Shaping a minibinder for a bacterial DNA repair methyltransferase

How can a small helical protein grip a surface where flexible, positively charged side chains lie among polar groups and a few hydrophobic ones? That is the problem posed by this site on methylated-DNA--[protein]-cysteine S-methyltransferase from Gammaproteobacteria.

The target sequence: MADQSSFDAVFDSPVGKLGIQVQGKILCRLGFLSGRYPLKQAQRTETCKVQRAILCYFDNPLAVPDIDFQLSGTLFQRKVWCALRRIPAGKVMTYGALAERLGTGARAVGNACRRNPVPIIVPCHRVVAQQGLGGFAGDHEGRLTKVKHWLLQAEGVEIRN

The starting binder, 63 residues long: SLEEQYEVWLAAFRADKAELLENMREELERDGSEAERESAARDYVLFVRAYIEDWEEIVEANQ

The two are predicted to dock like this:
Amino acid sequence: MADQSSFDAVFDSPVGKLGIQVQGKILCRLGFLSGRYPLKQAQRTETCKVQRAILCYFDNPLAVPDIDFQLSGTLFQRKVWCALRRIPAGKVMTYGALAERLGTGARAVGNACRRNPVPIIVPCHRVVAQQGLGGFAGDHEGRLTKVKHWLLQAEGVEIRN
Amino acid sequence: SLEEQYEVWLAAFRADKAELLENMREELERDGSEAERESAARDYVLFVRAYIEDWEEIVEANQ
């Protein structure tokens, strides 16, 4: 069974289809899905609430999302992801600057960002390369890089392509 | 126990290292310049040092 078939809801957004996995009230995974994914209606009140909260971000990107979430990952990954949460909407950091703060290398930070289970909520899109956007979700020039561009523009960040 | 925490730390280190090295290999296949190779080597050293510091924190927390 494909991992992507495990989403509890798949819905449209300004950046394309989003998939979420919710356990109880807790967001465990958010994915940027291709157009080939069928829509999936949320079946539980808790999932509907998470879906609505995510969609509210698109209406008010500078507000802090009120969503409970869980981060499954290594100690190192969680240190990176926790540091991402400190970057406010409308601001960015470079991979190098974040790496220096964490005492590690920029490529290792990039790898951890790539493995972020709940993008948007944990704002890996706010970390950029020294020149340009850098990658997003393992994609440097495709659909997911366009999502990163959209998110930053919505937050008021000036972006160079 | 400390032994159990070591096994968890080691498994995490190995998994993160494997991913980092694979992504570096792919990156350097696209741009294998001397500058990029030196940058990757520096990043790898810093990555390893960060993991060693994490282990040292675990050891200190068990005193």

All structures and outcomes here are computed predictions, not laboratory measurements. Each step makes one or more swaps in the template, meaning the best design so far, and is judged against it.

1. What does A40->S do on binder helix 2, where alanine only grazes the target's R107? The variant ranks lower, and the prediction cannot place it reliably. Serine is a poorer helix former than alanine, so it may unsettle this stretch of the binder.

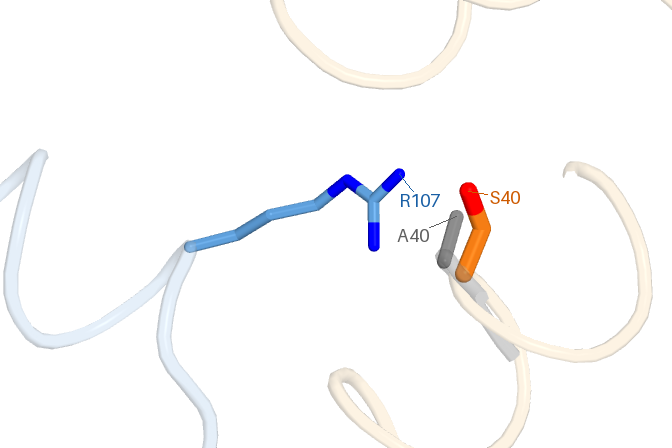
A40->S beside target R107, with the old side chain in gray, the new one in orange and target residues in blue. Dashes in these pictures mark polar contacts in a single prediction; the text goes by what most predictions agree on, which may be fewer bonds.

2. Binder D43 lies against target G105 and R107, hydrogen bonds to the backbone of A106 and R107, and forms a salt bridge with R107. How does D43->N fare? It comes out far behind in the prediction, with no dependable binding geometry. Asparagine has nearly the same shape but is neutral, which suggests that the negative charge matters here.

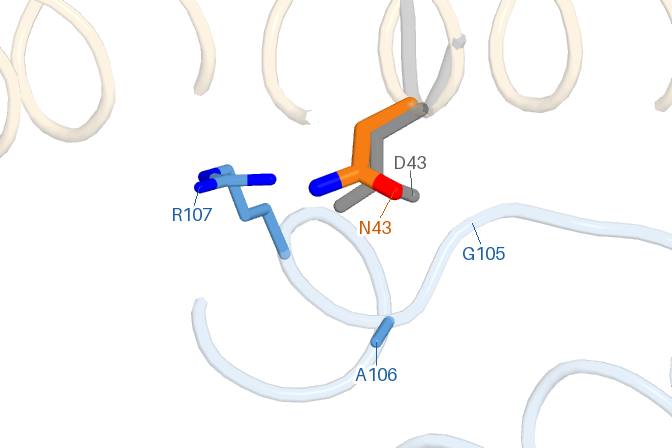
D43->N, laid onto the earlier design's pose, with target G105, A106 and R107.

3. What about E19->N on helix 1, where glutamate rests against target R115 and forms a salt bridge with it? The ranking is about the same, and the template stays. Asparagine hydrogen bonds to R115 instead, apparently an even trade for the glutamate's ion pair.

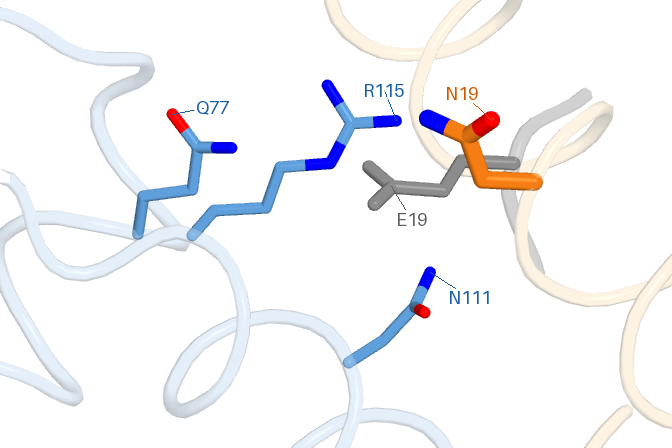
E19->N with target Q77, N111 and R115.

4. Does A40->G matter, removing the methyl group that brushes target R107? The calculation disfavors it and finds no convincing placement. Glycine, like serine, supports a helix less well than alanine, so the cost may lie in the binder's own structure.

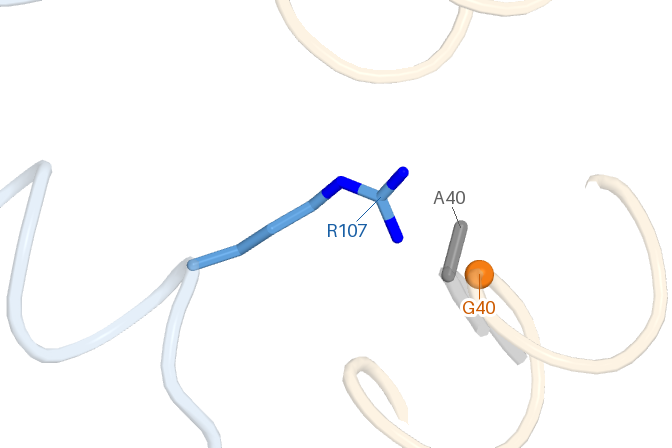
A40->G next to target R107.

5. What happens with D43->Y, which puts an aromatic ring where aspartate meets target R107 and the nearby backbone? It ranks far lower, and its position on the target is uncertain. Tyrosine lacks the charge and is probably too bulky to sit so close to the target's main chain.

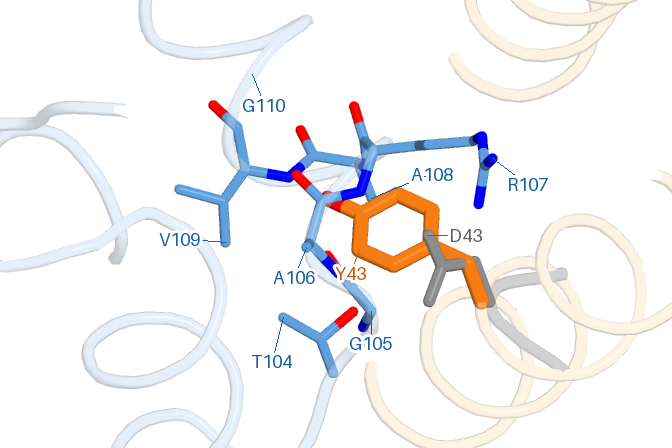
D43->Y, laid onto the earlier design's pose, with target residues T104 through G110.

6. Binder D16, on helix 1, touches target T74 and hydrogen bonds to it. What does D16->H bring? The swap is computed to be unfavorable, leaving no trustworthy contacts to inspect. The larger ring may be unable to reproduce aspartate's hydrogen bond to this loop residue.

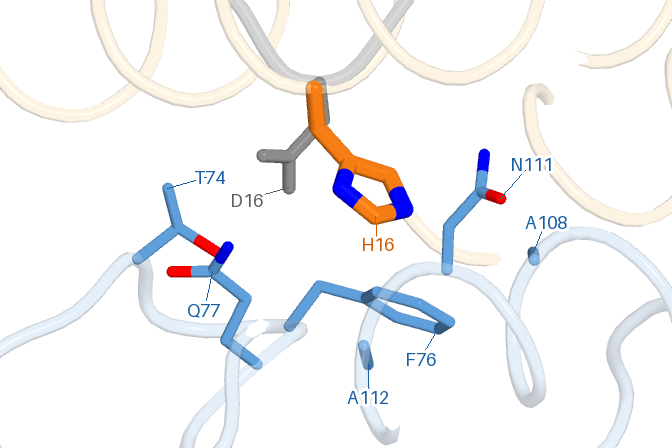
D16->H among target residues including T74, F76, Q77 and N111.

7. And D16->N, which offers target T74 an amide about the size of the acid? This also ranks lower, again without a reliable pose. Since size is preserved, the likely inference is that this position prefers the carboxylate itself.

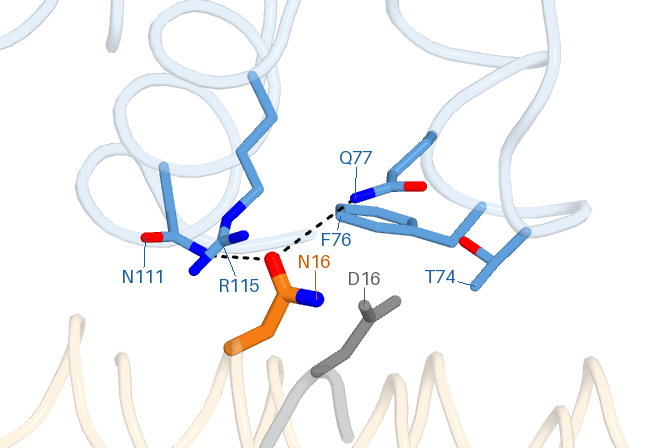
D16->N with target T74, F76, Q77, N111 and R115.

8. How does M24->Q go, at a helix 1 methionine that leans on target R107? It comes out behind, and the prediction settles on no clear arrangement. Polar glutamine may be a poor substitute in nonpolar packing, whether against the arginine's stem or within the binder.

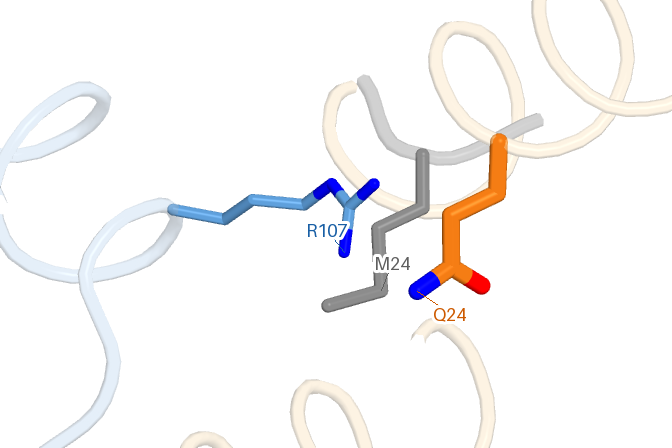
M24->Q beside target R107.

9. What follows from E19->D, which shortens the acid paired with target R115? It ranks far higher and becomes the template. D19 keeps the salt bridge to R115, adds one to target R114 and hydrogen bonds to N111, while binder F47 gains contact with target F76. Asparagine of similar length made little difference, so short reach and negative charge seem to work together.

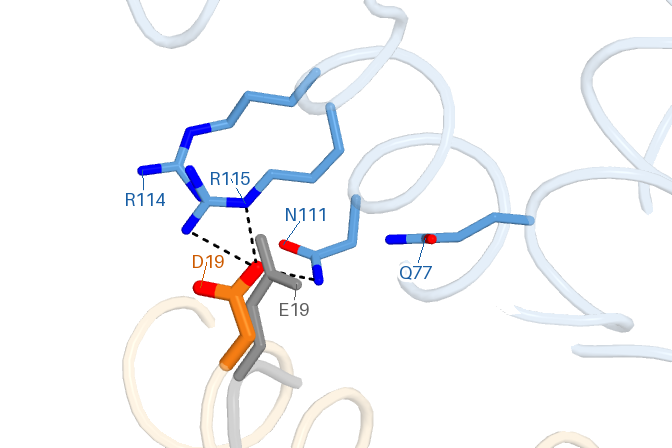
E19->D with target Q77, N111, R114 and R115.

10. Binder A12, on helix 1, sits against target T74. What is the effect of A12->D? The calculation strongly favors it, and it is carried forward. D12 still touches T74 and now hydrogen bonds to the backbone of target L75, plausibly pinning this edge of the interface. Binder D16 gains contact with target F76 and D19 adds a backbone hydrogen bond with target N111, though binder E57 loses its salt bridge to target K79.

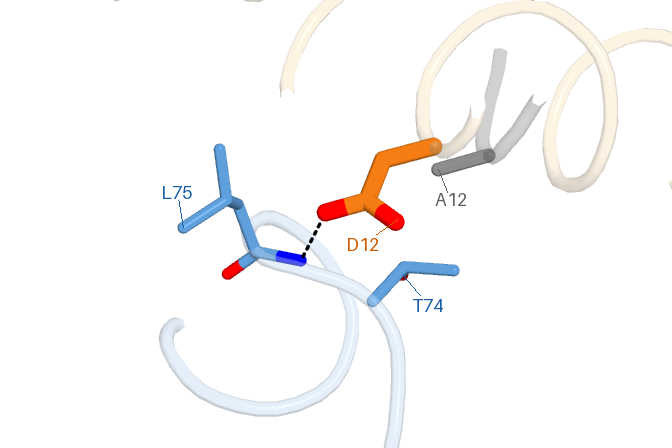
A12->D with target T74 and L75.

11. Binder N23 hydrogen bonds to target N111 and R114, while E53 on helix 2 has no lasting partner on the target. How does N23->T/E53->R compare? The pair comes out ahead in the prediction, and both swaps join the template. T23 keeps only the bond to N111, and R53 reaches the backbone of target G103, although binder M24 and A40 ease away from target R107. The new bond to the loop may help, but neither swap is tested alone.

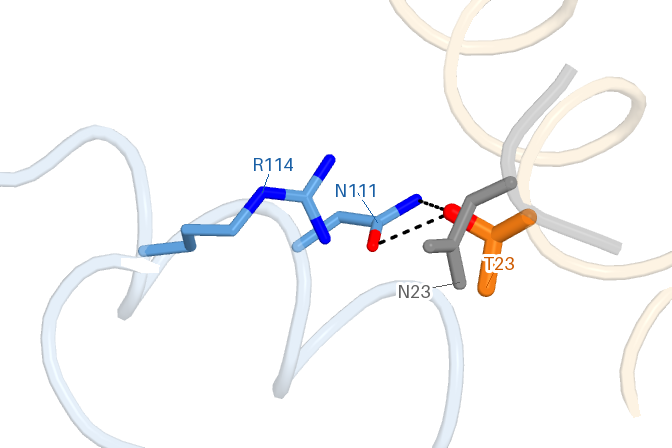
N23->T with target N111 and R114.

12. What of D19->T/A40->W, replacing both the acid that engages target N111, R114 and R115 and the alanine at the fringe of R107? This combination ranks lower and is dropped. T19 hydrogen bonds to N111 and touches R115, but the salt bridges are gone. W40 lies against R107, which loses its salt bridge with binder E27. Lost charge, added bulk or both could be responsible.

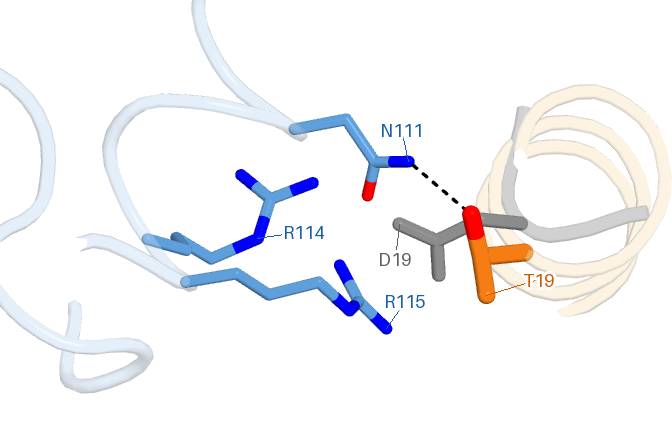
D19->T with target N111, R114 and R115.

13. Does T23->S change anything, trimming a methyl group from the residue bonded to target N111? It ranks about level, so T23 stays. Serine makes the same hydrogen bond, and binder M24 and A40 regain contact with target R107 while D19 packs less closely with N111. Either small hydroxyl side chain seems adequate.

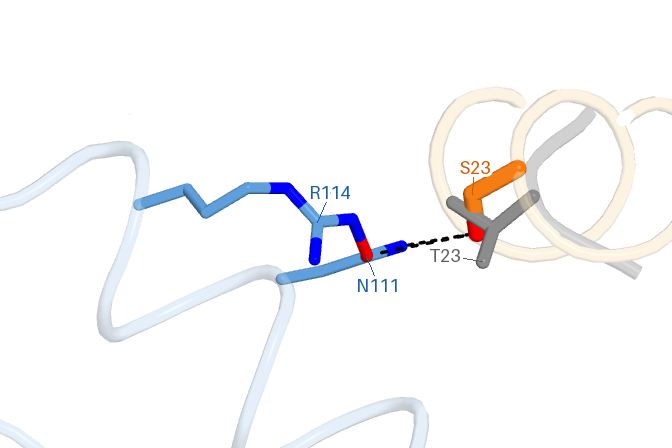
T23->S with target N111 and R114.

14. What does E36->R do, reversing a charge on helix 2 that pairs with target R107? The ranking hardly moves, and the template keeps E36. The new arginine puts like charges close together, so the contacts do not explain the result. Perhaps solvent screens this spot.

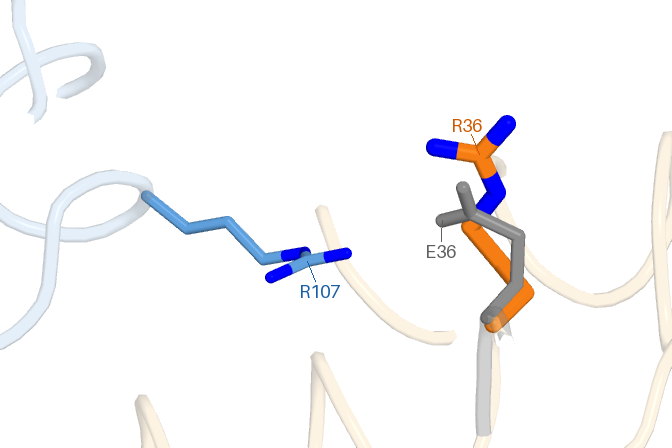
E36->R near target R107.

15. On helix 2, F47 presses against target A108 and D54 forms a salt bridge with target K79. How does F47->V/D54->E turn out? It is disfavored by the calculation and set aside. E54 keeps the salt bridge, but V47 scarcely reaches target T104, G105 and A108, and binder A50 loses contact with T104. Looser packing is a plausible cause, though the two swaps cannot be separated.

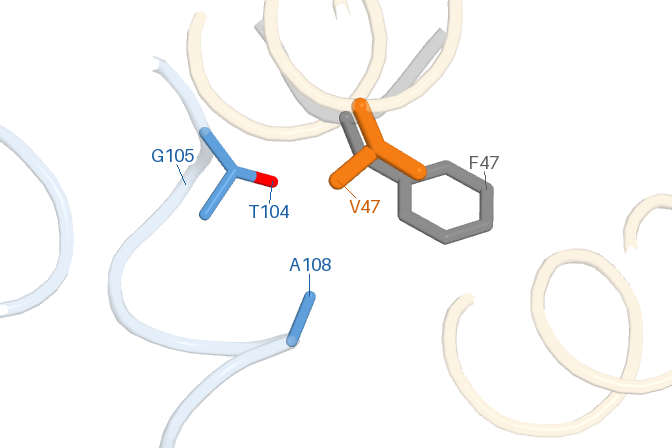
F47->V with target T104, G105 and A108.

16. What happens when D43->E lengthens the acid that holds target R107 and the backbone beside it? The result is roughly a tie, and D43 remains. Glutamate preserves the salt bridge and the backbone hydrogen bonds to A106 and R107, although some neighboring contacts shift. Alongside asparagine and tyrosine, this suggests that charge matters more here than exact length.

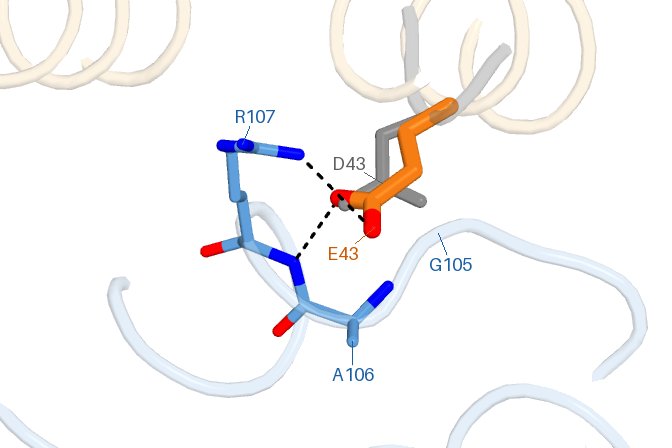
D43->E with target G105, A106 and R107.

17. And Y51->F, removing the hydroxyl from the helix 2 ring that meets target F76? It ranks about the same, leaving the template unchanged. Phenylalanine also rests against F76, so the ring probably supplies what this contact needs.

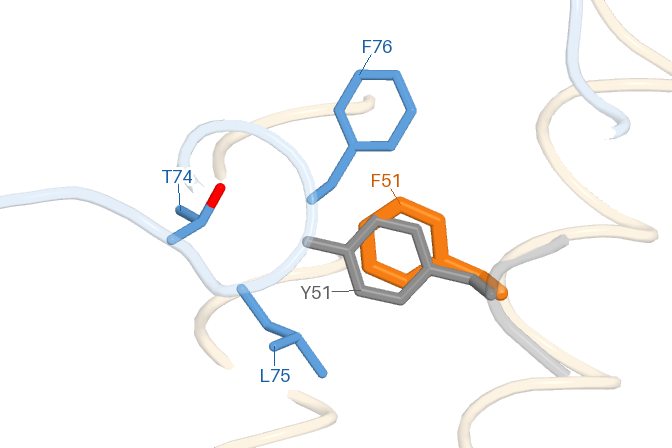
Y51->F with target T74, L75 and F76.

The best design overall is the template from step 11, which carries A12->D/E19->D/N23->T/E53->R. It ranks far higher than the start, and its interface is predicted with confidence.

Its sequence: SLEEQYEVWLADFRADKADLLETMREELERDGSEAERESAARDYVLFVRAYIRDWEEIVEANQ

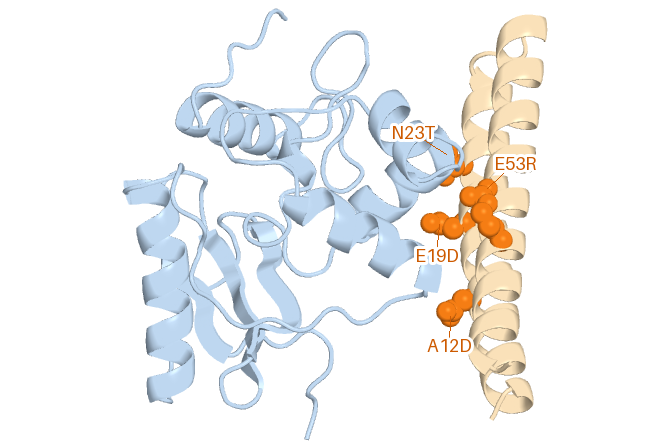
The whole final complex, with the target in pale blue, the binder in pale orange and side chains that differ from the start as orange spheres.

So what does this target want from a binder? The predictions chiefly favor well-placed carboxylates. On helix 1, that means aspartate at 12 for the backbone of target L75, at 16 for T74, and at 19 for N111, R114 and R115. On helix 2, it means aspartate or glutamate at 43 for target R107 and the adjoining backbone. Not every ion pair counts equally, since binder position 36 tolerates a reversed charge.

Around these acids, the favored binders keep methionine at 24, alanine at 40 and either tyrosine or phenylalanine at 51. They also have threonine or serine at 23, phenylalanine at 47 and arginine at 53, though the advantage of those choices rests on paired swaps. The predictions argue most strongly against losing the acid at 43, and also against histidine or asparagine at 16, glutamine at 24, and weak helix formers at 40.